User: The target is shikimate kinase from Nocardioides psychrotolerans.

Target sequence: MVLIGTMGVGKSSVAAALAGLLTTRGIPHARLDLDDVRRAWPAPADDPFHFALTTQNLSCLSTSFVRSGAEPLVLAGVIETRSGLATFSAAIDMPLTVCRLTASPDVLRRRLTARHLDDDEALRWHLARAPELDRILDAALLEACSVDVSTSTVSAAARDVARVVGWLQHPAC

Starting minibinder: SDEEEIERLLSLIRAALRAGDFPELFRLADEYIVVVRRSGDGAEERKEKLKDILRQMARAAKAQGDYSTGDRAYLFIDWINKN

Modelled complex:
Amino acid sequence: MVLIGTMGVGKSSVAAALAGLLTTRGIPHARLDLDDVRRAWPAPADDPFHFALTTQNLSCLSTSFVRSGAEPLVLAGVIETRSGLATFSAAIDMPLTVCRLTASPDVLRRRLTARHLDDDEALRWHLARAPELDRILDAALLEACSVDVSTSTVSAAARDVARVVGWLQHPAC
Amino acid sequence: SDEEEIERLLSLIRAALRAGDFPELFRLADEYIVVVRRSGDGAEERKEKLKDILRQMARAAKAQGDYSTGDRAYLFIDWINKN
Repeated sequence: MVLIGTMGVGKSSVAAALAGLLTTRGIPHARLDLDDVRRAWPAPADDPFHFALTTQNLSCLSTSFVRSGAEPLVLAGVIETRSGLATFSAAIDMPLTVCRLTASPDVLRRRLTARHLDDDEALRWHLARAPELDRILDAALLEACSVDVSTSTVSAAARDVARVVGWLQHPAC
Repeated sequence: SDEEEIERLLSLIRAALRAGDFPELFRLADEYIVVVRRSGDGAEERKEKLKDILRQMARAAKAQGDYSTGDRAYLFIDWINKN
């Protein structure tokens, strides 16, 4: 399963809370943030976002986690295209169930403002980028389900994700 | 000297920003950070100078409808902050 959504929606926090629910239920699992597997320098000029490295690390890490006994894999990150989704799904050798987190523009603005209090230039850039990325995700229609987290606590959002993805039917992948 | 190389690269980076040559700016920034990190002295101030230029590049690229350059710039800023 992968949690997607624009910047400021809380993907990583909800993924952590979802993993916490799995721990409480005694379900062996692994959690991975897509940004953590591409944090390398320098990036190639023809692959500035490390798409190839991300794909390779997903293949290696998913295999390792499954071998250690993980049943579900909880992924969080930005996937903008169906071709990107297909590539990552092939790398882990099974389809990804995509759940999109959404939030109102006011909630996104508030969360981004809190994150960038000490950097006005970064704040202005992220406030402009978040709705652009949200429109890209609207058009791409990658998700099998979505959860609006505008008025939810992180714990409530994680429970809603578990419910809408049919967690008891979710394969370890 | 590393000081002279840092000043030379910074001048070239500022020129690339003015010219809107963002691929060249990224290439020069990669060289700049290598020299800054090995020099040690004043490294944090010089990292802040580069990050400010990267933010300016993101703004300039966005004004042309290019969010991809800004996405790349903020990934580099994040890497600099952690290294």

Model: Every structure and every effect on binding described here comes from computation, not experiment.

User: The first step is Tyr67→His/Arg72→Leu, in the binder's fourth helix. Tyr67 lies against target Trp125, Ala128, Arg129 and Glu132, and Arg72 against target Pro48 and Phe49.

Model: The design ranks lower, so the start remains the incumbent. No reliable pose emerges, but histidine's smaller ring may cover less of that target helix.

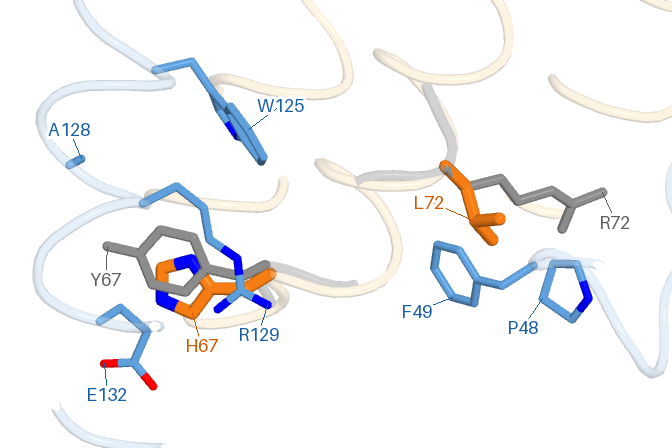
Tyr67→His/Arg72→Leu near target Trp125 and Phe49, with old side chains gray, new ones orange and target residues blue. Dashes in these pictures mark polar contacts in a single prediction; a bond that most other predictions lack is treated as absent in the text.

User: What about Tyr74→Leu/Phe76→Tyr? Tyr74 packs against target Ala122, Trp125 and His126, while Phe76 grazes target Trp41.

Model: Predicted binding is sharply reduced, and the binder's placement becomes uncertain. Leucine may be a poor substitute for a flat ring beside two target rings.

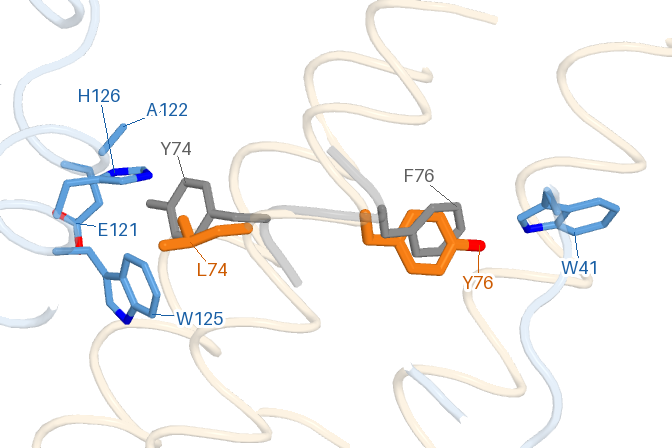
Tyr74→Leu/Phe76→Tyr with target Trp41, Trp125 and His126.

User: And Ala58→Ser/Tyr74→Asn/Leu75→Phe? Besides Tyr74's contacts, Ala58 brushes target Trp125, and Leu75 rests on target Arg38 and Phe49.

Model: The calculation strongly disfavors it and settles on no pose. Small, polar asparagine may forfeit Tyr74's packing, though either accompanying swap could contribute.

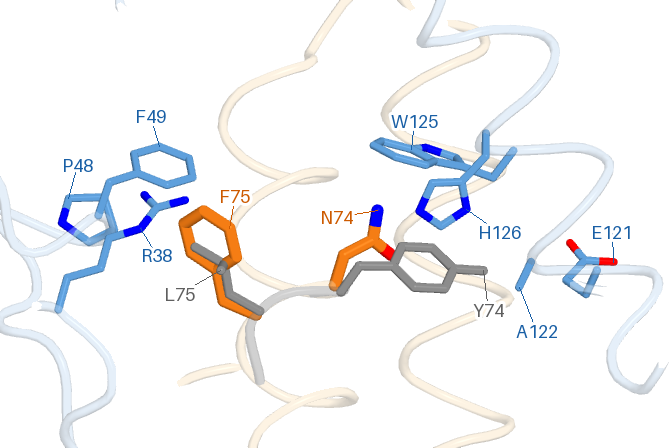
Tyr74→Asn/Leu75→Phe with target Arg38, Phe49 and Trp125.

User: Next is Asp30→Ser/Arg72→Ser. Asp30, in helix two, packs against and hydrogen-bonds to target Trp41; Arg72 covers the target's Pro48 and Phe49.

Model: The modelled interface deteriorates badly, leaving no dependable pose. Serine may be too short to reach either loop patch.

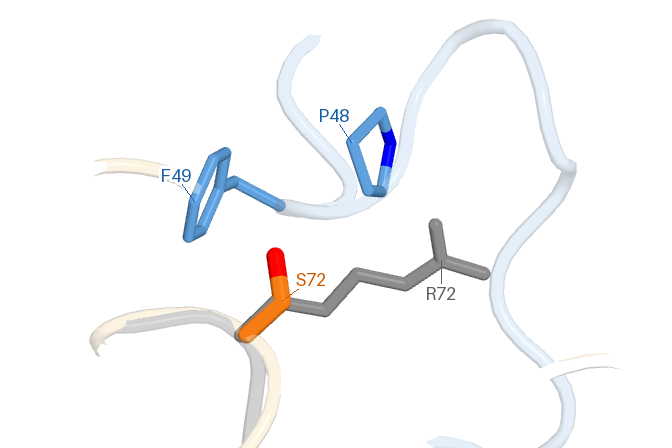
Arg72→Ser beside target Pro48 and Phe49.

User: How does Ser68→Ile/Arg72→Asn/Trp79→Val fare? Ser68 skims target Phe49 near Arg72, and Trp79 leans on target Trp41.

Model: It ranks far lower, and its contacts cannot be trusted. Losing both the long arginine and the broad indole ring plausibly strips packing from the target loop.

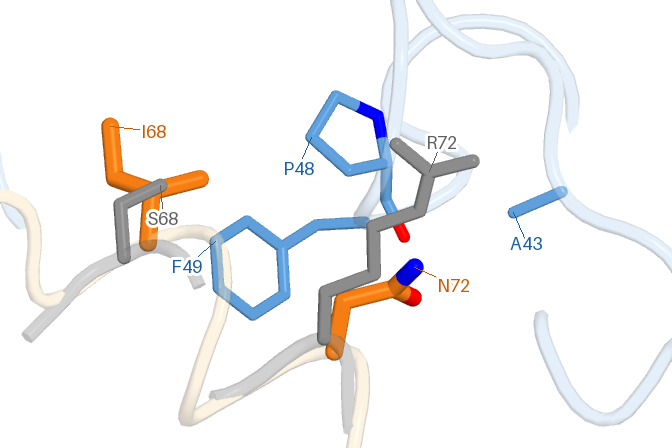
Ser68→Ile/Arg72→Asn near target Pro48 and Phe49.

User: What about Glu45→Ala/Arg55→Lys, in helix three? Glu45 has no lasting target contact. Arg55 touches target Glu121 and forms a salt bridge with target Asp119.

Model: Predicted binding improves, making this the incumbent. Lys55 keeps the bridge and the Glu121 contact, Ala45 stays clear of the target, and binder Asp71 stops packing on target Trp125. Lysine preserves a charge suited to this acidic patch, but the contacts don't explain the gain.

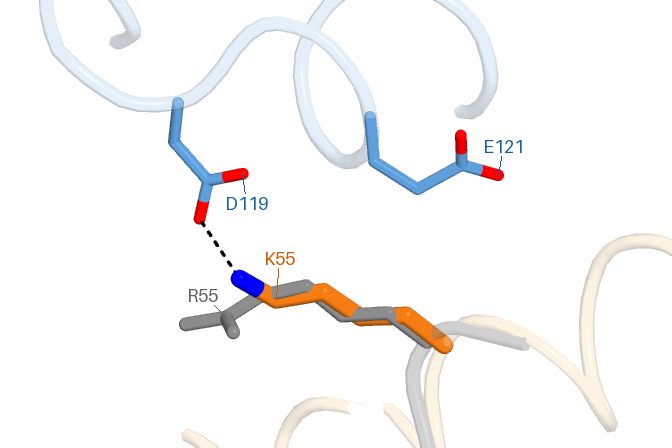
Arg55→Lys with target Asp119 and Glu121.

User: And Tyr74→Phe/Leu75→Arg/Asp78→Asn? Tyr74 meets target Ala122, Trp125 and His126, Leu75 meets target Arg38 and Phe49, and Asp78 pairs with target Arg39.

Model: This is heavily disfavored. Phe74 keeps tyrosine's partners. Arg75 keeps leucine's and hydrogen-bonds to the backbone of Arg38, but brings like charges together, while Asn78 loses the salt bridge. A poorer charge match with the target's two arginines is a likely cause.

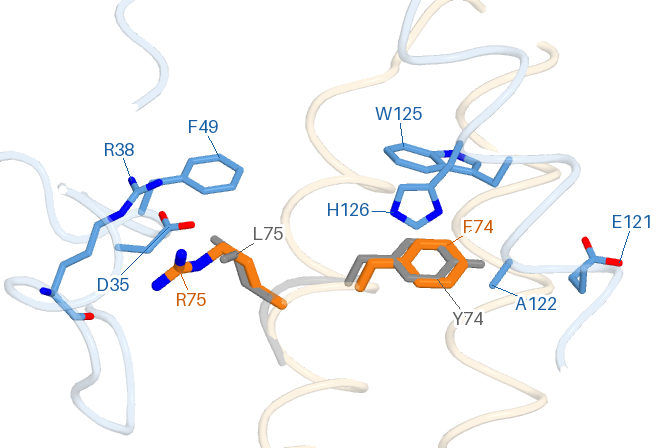
Tyr74→Phe/Leu75→Arg with target Arg38, Phe49 and Trp125.

User: Then comes Lys55→Asp/Arg72→Phe/Lys82→Arg. Lys55 bridges to target Asp119, Arg72 lies on target Pro48 and Phe49, and Lys82 sits near the like-charged target Arg39.

Model: The ranking falls steeply, with no clear pose. Aspartate would face the acidic Asp119 and Glu121, probably turning attraction into repulsion.

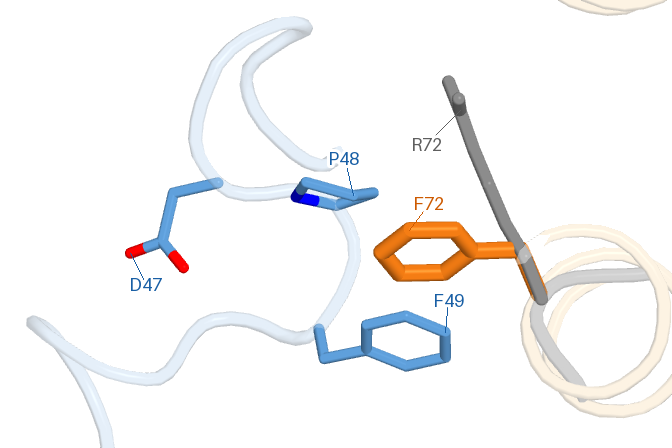
Arg72→Phe near target Pro48 and Phe49.

User: What of Arg59→His/Arg72→Ile? Arg59 forms a salt bridge with target Glu121, and Arg72 still covers the target's Pro48 and Phe49.

Model: Predicted binding is much reduced, and the pose is unresolved. Histidine, shorter and mostly neutral, is unlikely to keep the bridge, and branched isoleucine may lack arginine's reach.

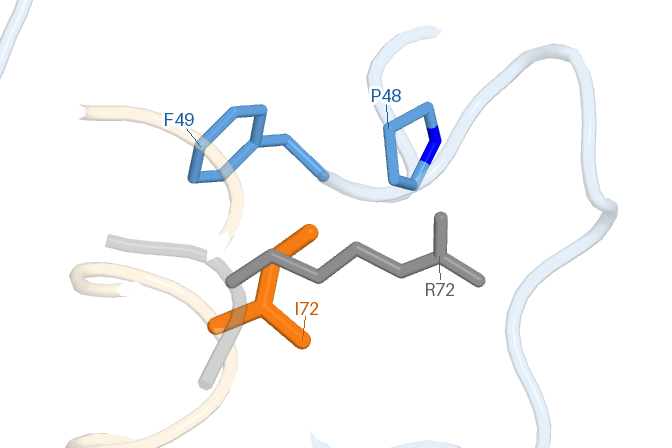
Arg72→Ile beside target Pro48 and Phe49.

User: And Tyr74→Val/Phe76→Trp/Lys82→Tyr? Tyr74 sits against target Trp125 and its neighbors, Phe76 against target Trp41, and Lys82 near target Arg39.

Model: It ranks well below the incumbent, without a trustworthy pose. Valine may leave a gap that new rings elsewhere cannot make up for.

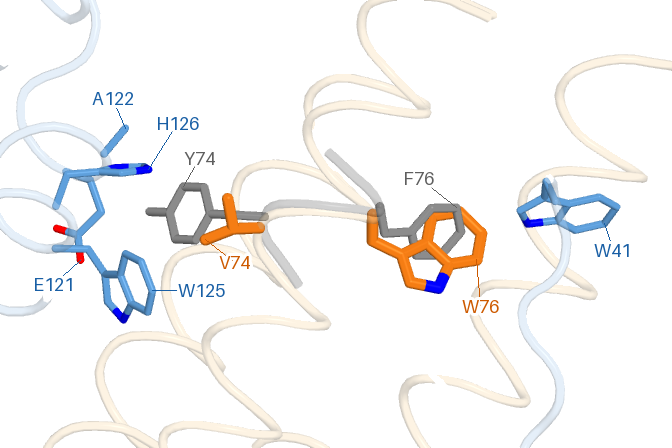
Tyr74→Val/Phe76→Trp with target Trp41, Trp125 and His126.

User: Next is Ile33→Val/Tyr67→Trp/Leu75→Met. Ile33 touches target Trp41, Tyr67 spans target Trp125, Ala128, Arg129 and Glu132, and Leu75 touches target Arg38 and Phe49.

Model: The modelled interface improves, and this becomes the incumbent. Trp67 keeps tyrosine's partners, Met75 retains only Phe49, and Val33 loses steady contact. The larger ring may cover the target helix better, although no swap can be credited alone.

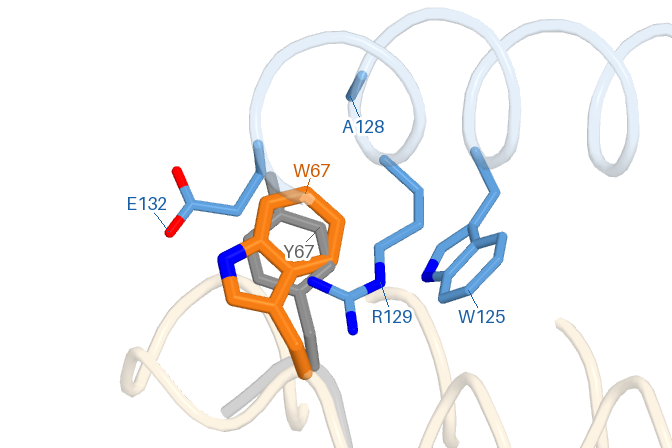
Tyr67→Trp against target Trp125, Ala128, Arg129 and Glu132.

User: How about Ile6→Ala/Phe76→Val/Lys82→Gln? Ile6, in helix one, has no steady target contact, Phe76 grazes target Trp41, and Lys82 neighbors target Arg39.

Model: The calculation favors it, so these swaps carry forward too. Gln82 hydrogen-bonds to Arg39, while Ala6 and Val76 make no lasting contact. Trading repulsion for a hydrogen bond may explain the gain, even though binder Asp78 loses its bridge to Arg39.

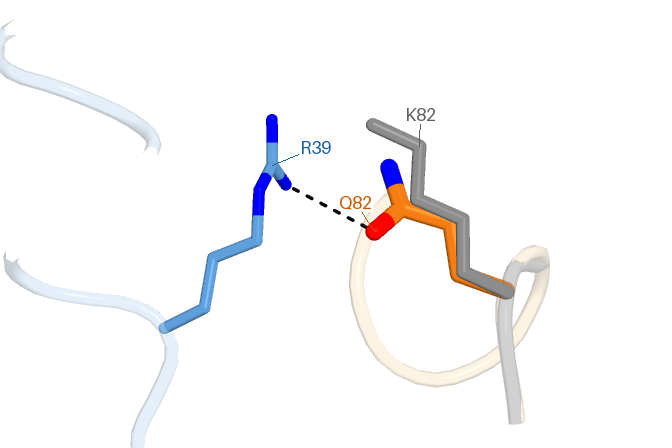
Lys82→Gln beside target Arg39.

User: And Asp30→Pro/Ala58→Ser/Tyr74→Leu? Asp30 hydrogen-bonds to target Trp41, while Ala58 and Tyr74 both pack against target Trp125.

Model: The modelled interface deteriorates severely, and no pose is convincing. Proline cannot make that side-chain hydrogen bond and may distort helix two, while position 74 again loses its ring.

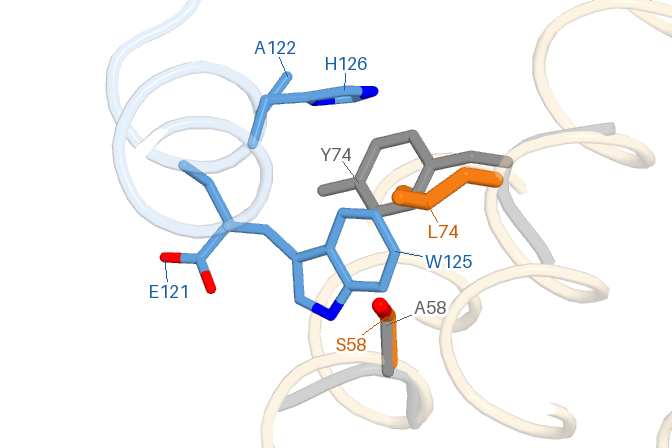
Ala58→Ser/Tyr74→Leu near target Ala122, Trp125 and His126.

User: What about Met75→Trp/Trp79→Val? Met75 rests on target Phe49, and Trp79 on target Trp41.

Model: Predicted binding is greatly reduced, with the placement in doubt. Tryptophan may crowd Phe49, while valine probably leaves Trp41 less covered.

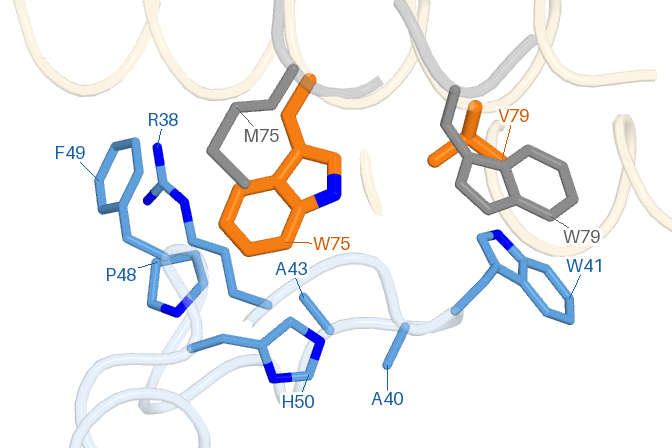
Met75→Trp/Trp79→Val with target Arg38, Trp41 and Phe49.

User: Then Arg59→Val/Ser68→Gly/Arg72→Gly? Arg59 pairs with target Glu121, Ser68 brushes target Phe49, and Arg72 packs against target Pro48 and Phe49.

Model: This ranks much lower. Val59 loses the bridge, both glycines merely skim Phe49, and binder Asp52 now lies near the like-charged Glu121. Lost packing and poorer charge pairing probably combine, and glycines may also loosen the helix.

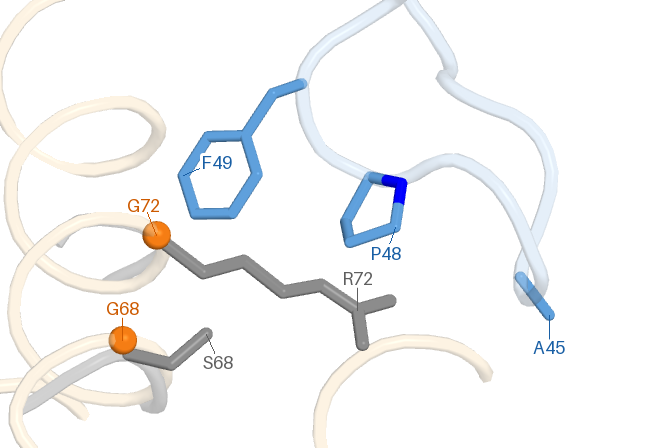
Ser68→Gly/Arg72→Gly near target Pro48 and Phe49.

User: And Ala58→Met/Gly70→Phe? Ala58 packs against target Trp125, which Gly70 touches only lightly.

Model: It is strongly disfavored and yields no reliable pose. Bulky side chains here may leave too little room for Trp125.

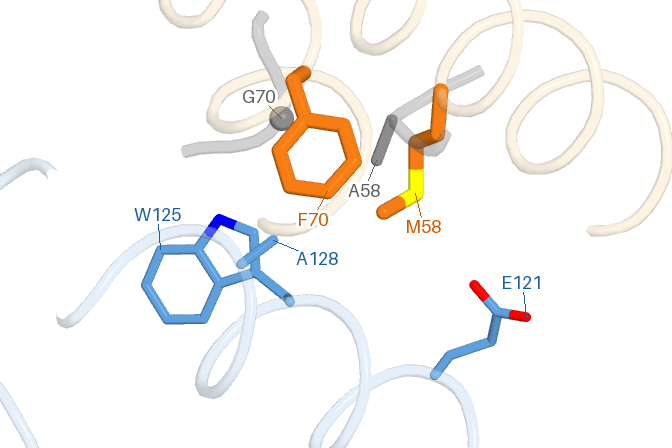
Ala58→Met/Gly70→Phe with target Glu121, Trp125 and Ala128.

User: Which design is best overall, and what does this target want?

Model: The best combines Glu45→Ala/Arg55→Lys, Ile33→Val/Tyr67→Trp/Leu75→Met and Ile6→Ala/Phe76→Val/Lys82→Gln. It ranks far above the start, with a confidently predicted interface.

Final sequence: SDEEEAERLLSLIRAALRAGDFPELFRLADEYVVVVRRSGDGAEARKEKLKDILKQMARAAKAQGDWSTGDRAYMVIDWINQN

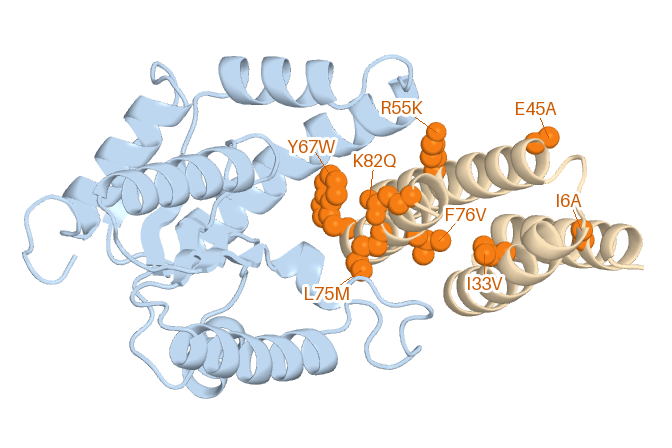
The final complex, with the target pale blue, the binder pale orange and side chains that differ from the start as orange spheres.

Because swaps always came in groups, each preference is an inference. Around target Trp125, the predictions favor aromatic rings on the binder, Trp67 and Tyr74, with small residues at 58 and 70. They favor positive Lys55 and Arg59 opposite the target's Asp119 and Glu121, and the best design retains Asp71 paired with target Arg129.

Along the target loop, they favor Arg72 over Pro48 and Phe49, with a flexible, nonpolar residue such as Met75 alongside. Binder Asp30, Val34 and Trp79 hold target Trp41, and neutral, polar Gln82 suits target Arg39.

The calculations argue against replacing Arg72 or Tyr74, shrinking Trp79, putting a ring at 75, crowding target Trp125, removing positive charge from the acidic patch, or adding it beside target Arg38.